Q: The target is a bacterial glutamine amidotransferase domain-containing protein, and the binder is a 64-residue minibinder.

Target: MMLIIDNYDSFTYNIVQYIKMLGIEPIVIKNDDLALDEIKSLNFERIILSPGWGNPDNSGVTMDVIDFYKDKCPILGVCLGMQCICKYFGAGIIKAPEPFHGKNSQIFFNDDFCLFKGLKQGFSAARYHSLMVSNTTDDIIITASTKDNIPMAVEIKGKKIYGVQFHPEAILTENGIEIFNNFISIP

Starting design: MNEILEILRERGVESYEELYDFLKELLEENGIDSALLREMIYYARMVIEYEDEGDFEDFYEYFQ

Predicted complex (target, then binder):
Amino acid sequence: MMLIIDNYDSFTYNIVQYIKMLGIEPIVIKNDDLALDEIKSLNFERIILSPGWGNPDNSGVTMDVIDFYKDKCPILGVCLGMQCICKYFGAGIIKAPEPFHGKNSQIFFNDDFCLFKGLKQGFSAARYHSLMVSNTTDDIIITASTKDNIPMAVEIKGKKIYGVQFHPEAILTENGIEIFNNFISIP
Amino acid sequence: MNEILEILRERGVESYEELYDFLKELLEENGIDSALLREMIYYARMVIEYEDEGDFEDFYEYFQ
């Protein structure tokens, strides 16, 4: 089924609500609730990695879940979840020049990015992050940015693995539910 | 009209510490649980954690 890894973040509730509105009952597990072997034994068909407080080095089983499932099913990382994906594939995770807390940015994206199908160029998205991705590798395709070139979405080359830095689950992100709808529609 | 914002103004909440405490009380003690309330809690936590120097009125403007 669908797994949501909860990195102890109140925004996980919003993700769960959108997934339920799309007709899916996800299995929600905190990043330290189950042993990795238990998670591996479940046959998850999609995985969402939630936002969280802190950085990828303190994300419980999240990095190990990426490692095991990276070639098995689609994975979407939100905020901290994106940072975990990018770190797994060799990117740097650094402090942003200034923290963003409840500030919207216009998002510009590659026209063929599957997660944003049906969204308008420059759509408004809520940002709540103090860390950002830097020094990406050839495996990491930046698929969206702000006007000032802050990475806002990624795709992992040759894999069904995606990340967004902004919060599509935030009420103040324009059409954020459609991003989750596009994710669940990936074959 | 955002009912949570109206309650906050009626109660005279004007600092992020008061805001965070009150929003957590609504969630944990009064059983009010919504996507909007959780987003407001996250906003307040980010401001407090990173000692953001923004105007408290920015909260109201953002969520109105």

How does the starting design sit on the target?

A: Its placement is uncertain, with no binding mode reliable enough to describe. All structures and binding effects here come from calculation rather than experiment.

Q: What does A35M do in round one?

A: It is predicted to stabilize the complex and becomes the baseline, the design that further substitutions build on. The binder now has a defined pose. M35, on its third helix, lies against target Y13, N14, Q17, Y18 and I171, with a backbone hydrogen bond to N14. Methionine's long, flexible side chain probably covers a partly nonpolar surface that alanine cannot reach.

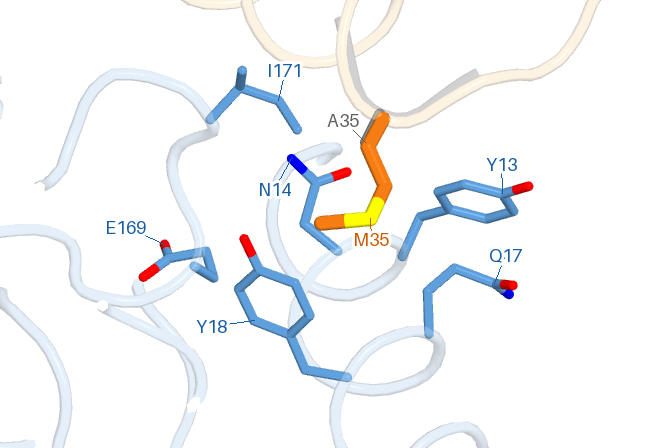
A35M beside target Y13, N14, Q17, Y18 and I171, with the old side chain gray, the new one orange and target residues blue. These views use one predicted model apiece and draw its polar contacts as dashes; only those that persist from model to model count as bonds in the text.

Q: And M35P+Y43F?

A: Predicted affinity is lower, so the baseline stays. Proline keeps the backbone hydrogen bond to target N14 but loses packing against N14, Q17 and Y18. Further along helix 3, removing the hydroxyl at binder position 43 costs contact with target H101, although binder D52 gains a hydrogen bond to it. Either substitution could be responsible.

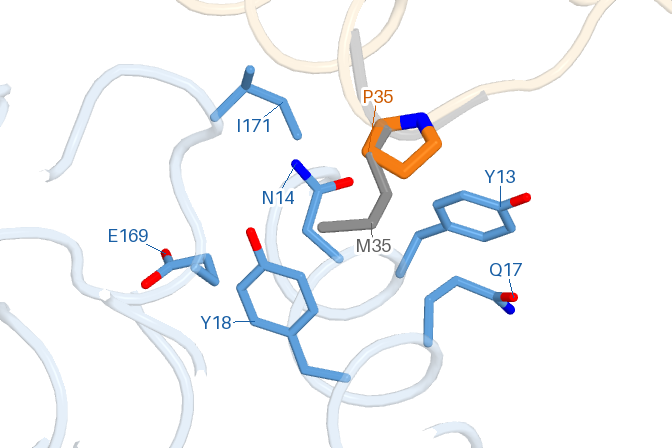
M35P near target Y13, N14, Q17, Y18 and I171.

Q: How does Y42W+Y62L fare?

A: It underperforms in silico and is dropped. In the baseline, binder Y42 hydrogen-bonds to target D9 amid F11, W53, Y128 and H167, while binder Y62, on helix 4, hydrogen-bonds to target N104. The variant cannot be placed reliably. Tryptophan may be too bulky, and leucine's side chain cannot hydrogen-bond, but the effects are not separable.

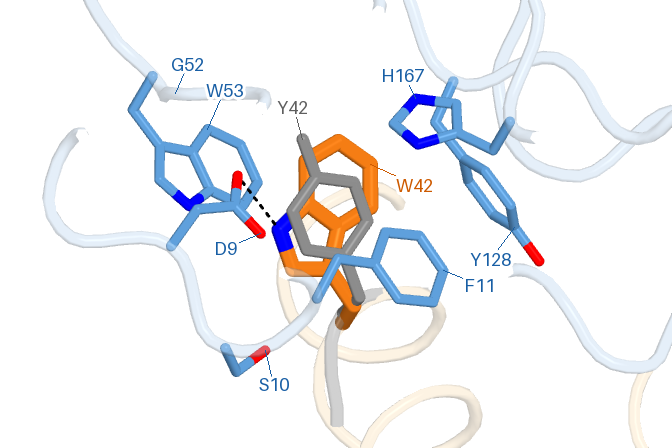
Y42W with target D9, F11, W53, Y128 and H167.

Q: What about E39D+Y42F?

A: Predicted binding is greatly reduced, and neither is kept. Binder E39 in helix 3 normally hydrogen-bonds to target Y128 and the backbone of I171, and aspartate is one carbon shorter. Phenylalanine lacks the hydroxyl that binder Y42 can offer target D9. The pose becomes uncertain, perhaps because both polar anchors are disturbed together.

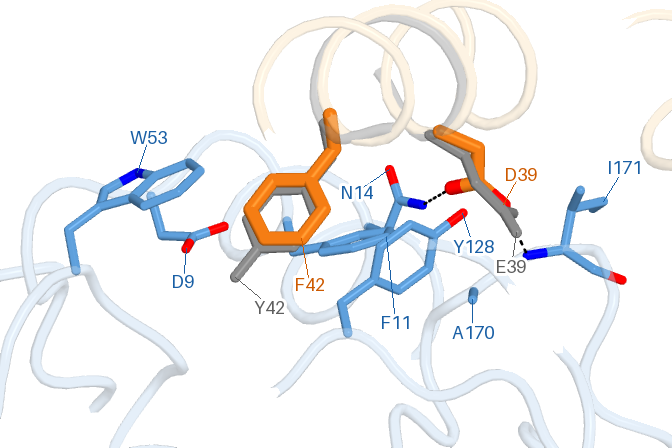
E39D+Y42F among target D9, F11, W53, Y128 and I171.

Q: What happens with D33M+V47S?

A: The pair is predicted to destabilize the complex and is set aside. Binder loop residue D33 rests against target Y13, whereas methionine finds no lasting partner. Binder M35 also loses Y13. Serine turns the faint contact of binder V47 with target H101 into a hydrogen bond, and binder R38 reaches target N14, but these gains apparently do not compensate.

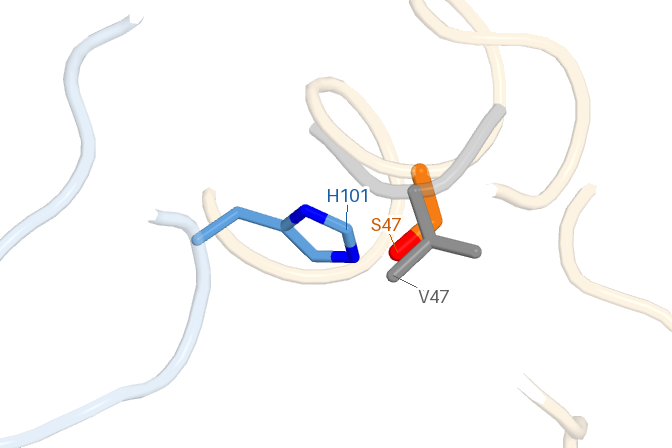
V47S next to target H101.

Q: Round six is Y42H+M46F. What is the result?

A: Predicted affinity is much higher, and both join the baseline. Histidine retains the hydrogen bond to target D9 and contact with F11, W53 and Y128, giving up H167. One helical turn along, phenylalanine keeps methionine's contacts with target W53, H101, Y128 and H129 and adds P99 and F100. Binder R38 also gains a hydrogen bond to the backbone of target S10.

A flat ring plausibly suits this aromatic patch, and the smaller histidine may make room for it. Neither substitution can take the credit alone.

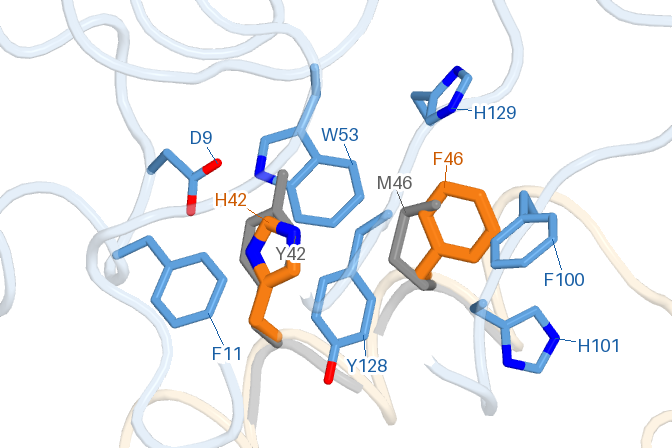
Y42H+M46F with target D9, F11, W53, F100, H101 and Y128.

Q: What comes of Y50E+D52L?

A: This variant outperforms the baseline in silico and replaces it. At the end of helix 3, glutamate trades tyrosine's packing against target W53, P99 and S130 for a hydrogen bond to S130. In the following loop, leucine meets target P99, where aspartate had no consistent partner, and a nonpolar side chain should suit that ring. Binder R45 gains a hydrogen bond to the backbone of target Y8, while binder E51 loses its hold on target H101.

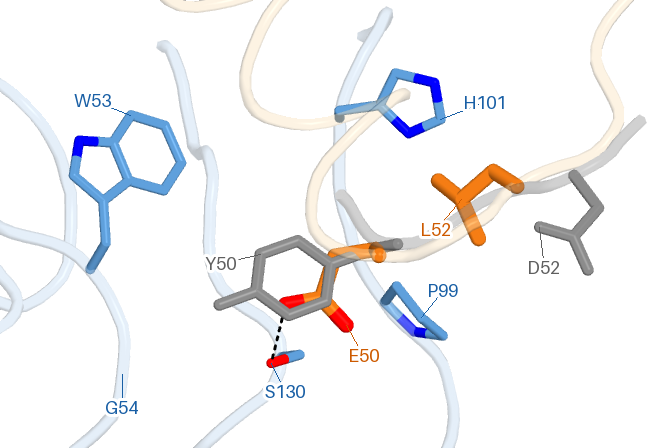
Y50E+D52L near target W53, P99, H101 and S130.

Q: And Y16F alone?

A: It is predicted to destabilize the complex severely, so tyrosine stays. Binder Y16, on helix 2, has no persistent contact with the target, yet removing its hydroxyl leaves the pose unresolved. The contacts do not explain this, though a role in the binder's own fold is possible.

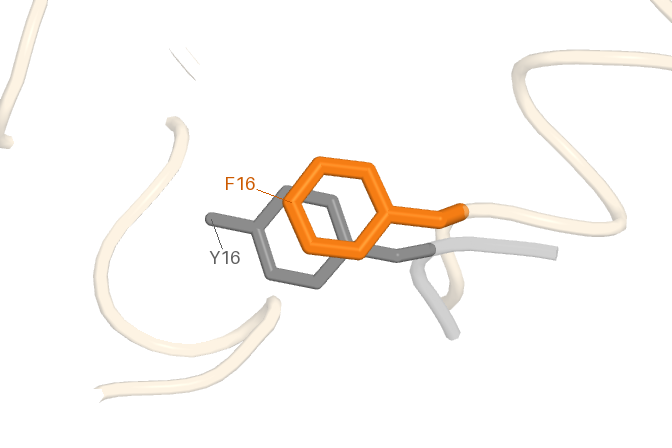
Y16F, with the variant superimposed on the earlier design's pose.

Q: What does Y62R+F63N do?

A: Predicted affinity is far lower, and the baseline stands. On helix 4, binder Y62 lies along target G102, K103 and L172 and hydrogen-bonds to N104, while binder F63 also touches target L172. Neither replacement maintains contact, and binder E39 loses its hydrogen bond to the L172 backbone. New contacts between helix 3 and target S10 suggest that the binder shifts once these aromatic rings are gone.

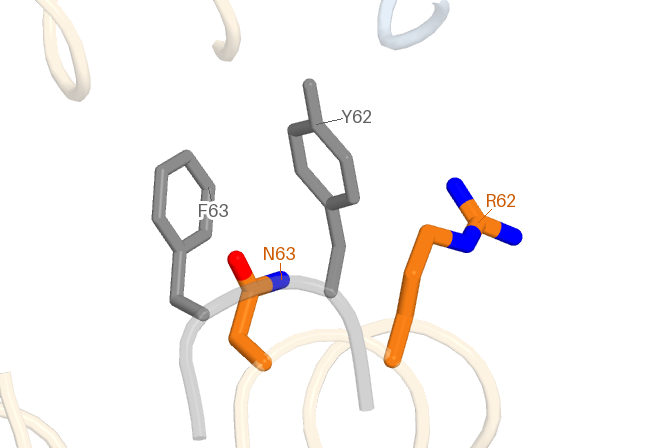
Y62R+F63N, with the old binder superimposed on the new pose.

Q: How about S34P+G54P?

A: Predicted binding is improved, and both prolines are carried forward. Binder P34, at the start of helix 3, only grazes target N14 and Q17. Binder loop residue P54 has no regular target partner, and the same holds for both old residues. Meanwhile, binder R38 gains hydrogen bonds to target N14 and Q17. Proline restricts the backbone, so one or both may help hold the helix in a favorable position.

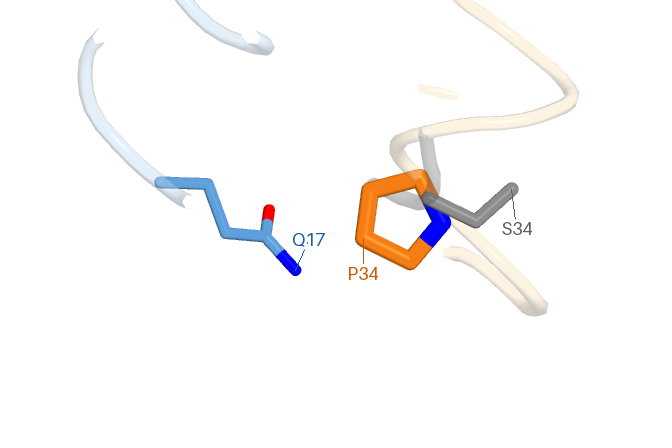
S34P beside target Q17.

Q: What is the outcome of M35Y+F46L?

A: It underperforms badly in silico and is discarded. Tyrosine at binder position 35 touches the same residues as methionine. Leucine at 46 keeps target W53, H101 and Y128 but loses P99 and H129. That points to the missing phenylalanine ring, although a poor fit of the bulkier tyrosine cannot be excluded.

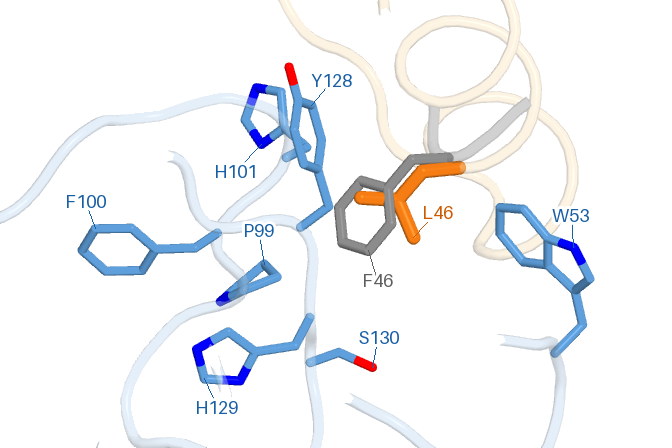
F46L among target W53, P99, H101, Y128 and H129.

Q: And E53D?

A: Predicted binding is sharply reduced, so glutamate remains. Neither residue engages the target consistently from this binder loop position. Elsewhere, binder E39 loses its hydrogen bond and packing with target Y128, and binder R38 loses packing with target N14. The effect seems indirect, and the contacts do not reveal how it arises.

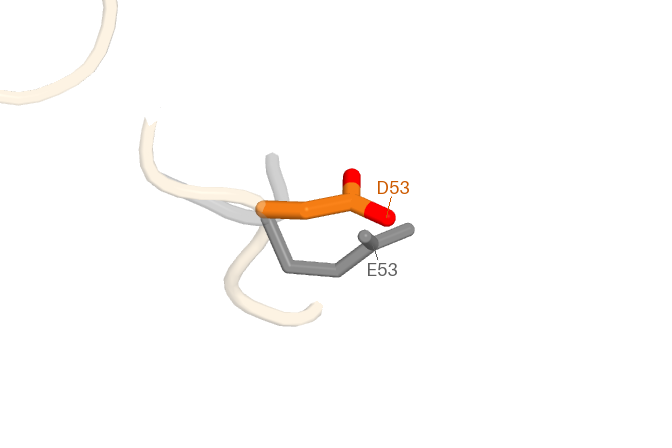
E53D in the binder.

Q: What does H42Y+L52S give?

A: Much lower predicted affinity, leaving the baseline as it is. Binder H42 hydrogen-bonds to target D9, and binder L52 now lies against target P99 and H101. With both replaced, no dependable pose emerges. Serine offers little nonpolar surface, and tyrosine, accommodated earlier alongside binder M46, may fit less well beside F46.

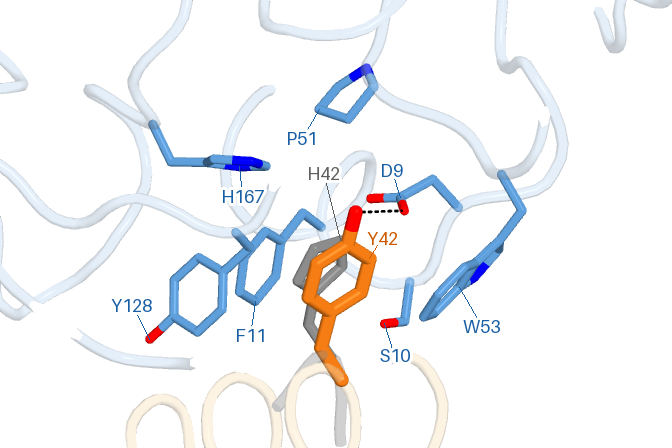
H42Y with target D9, F11, W53, Y128 and H167.

Q: And H42Y+E51G?

A: This pair is also predicted to destabilize the complex strongly and is not adopted. Placement is again uncertain. Binder E51 has no stable target contact to lose, though glycine could loosen its loop. The shared H42Y is the natural suspect in these two rounds, but neither isolates it.

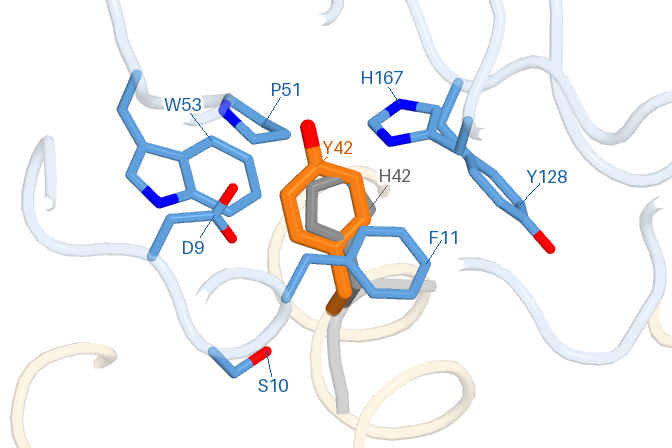
H42Y near target D9, S10, F11, W53 and Y128.

Q: What happens with R38T?

A: Predicted binding is greatly reduced, and arginine is retained. From helix 3, binder R38 lies against target Y13 and N14 and hydrogen-bonds to N14 and Q17. Threonine keeps Y13 and the N14 bond and picks up target S10, but loses Q17. Binder Y16 now meets target Y8, D9 and S10, while binder R45, E49 and Y62 lose contacts with target Y8, W53 and G102, respectively. The short side chain may let the whole binder tilt.

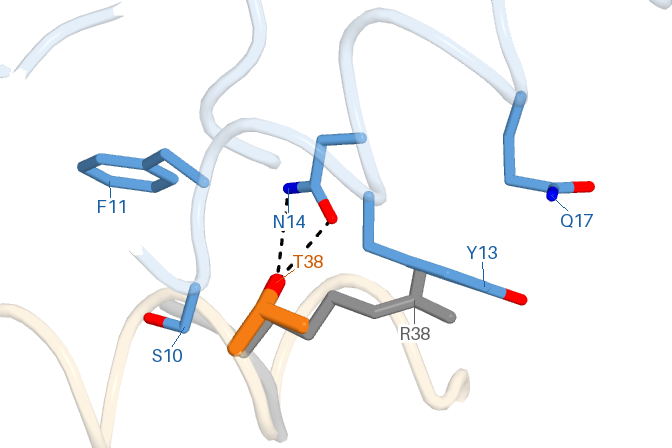
R38T beside target S10, Y13, N14 and Q17.

Q: Which design is best overall?

A: The round ten design, A35M+Y42H+M46F+Y50E+D52L+S34P+G54P, which far outperforms the start in silico and has a confidently predicted interface.

Its sequence is: MNEILEILRERGVESYEELYDFLKELLEENGIDPMLLREMIHYARFVIEEELEPDFEDFYEYFQ

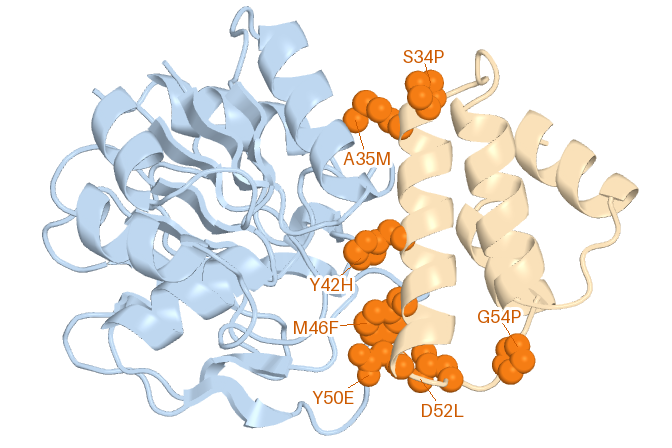
The final complex, with the target pale blue, the binder pale orange and side chains that differ from the start as orange spheres.

Q: What does this target want from a binder?

A: The predictions favor a helix that combines packing with well-placed hydrogen bonds. For packing, they favor flexible methionine at binder position 35, against target Y18 and I171, and aromatic phenylalanine at 46, among target W53, P99, H101, Y128 and H129. For hydrogen bonds, they favor a long arginine at 38 for target N14 and Q17, glutamate at 39 for target Y128 and the I171 and L172 backbone, and compact histidine at 42 for target D9.

Around that center, binder Y43 meets target H101, binder R45 and E50 bond to target Y8 and S130, and nonpolar binder L52 covers target P99. The aromatic binder residues Y62 and F63 add support at target L172, and prolines at binder 34 and 54 are favored as a pair.

The predictions disfavor shortening binder R38, as well as variants that shorten E39, remove the rings at 46, 62 and 63, or enlarge residue 42, although that latter evidence comes from paired substitutions. They also favor leaving binder Y16 and E53 alone, since even conservative changes without direct target contact can carry a large predicted cost.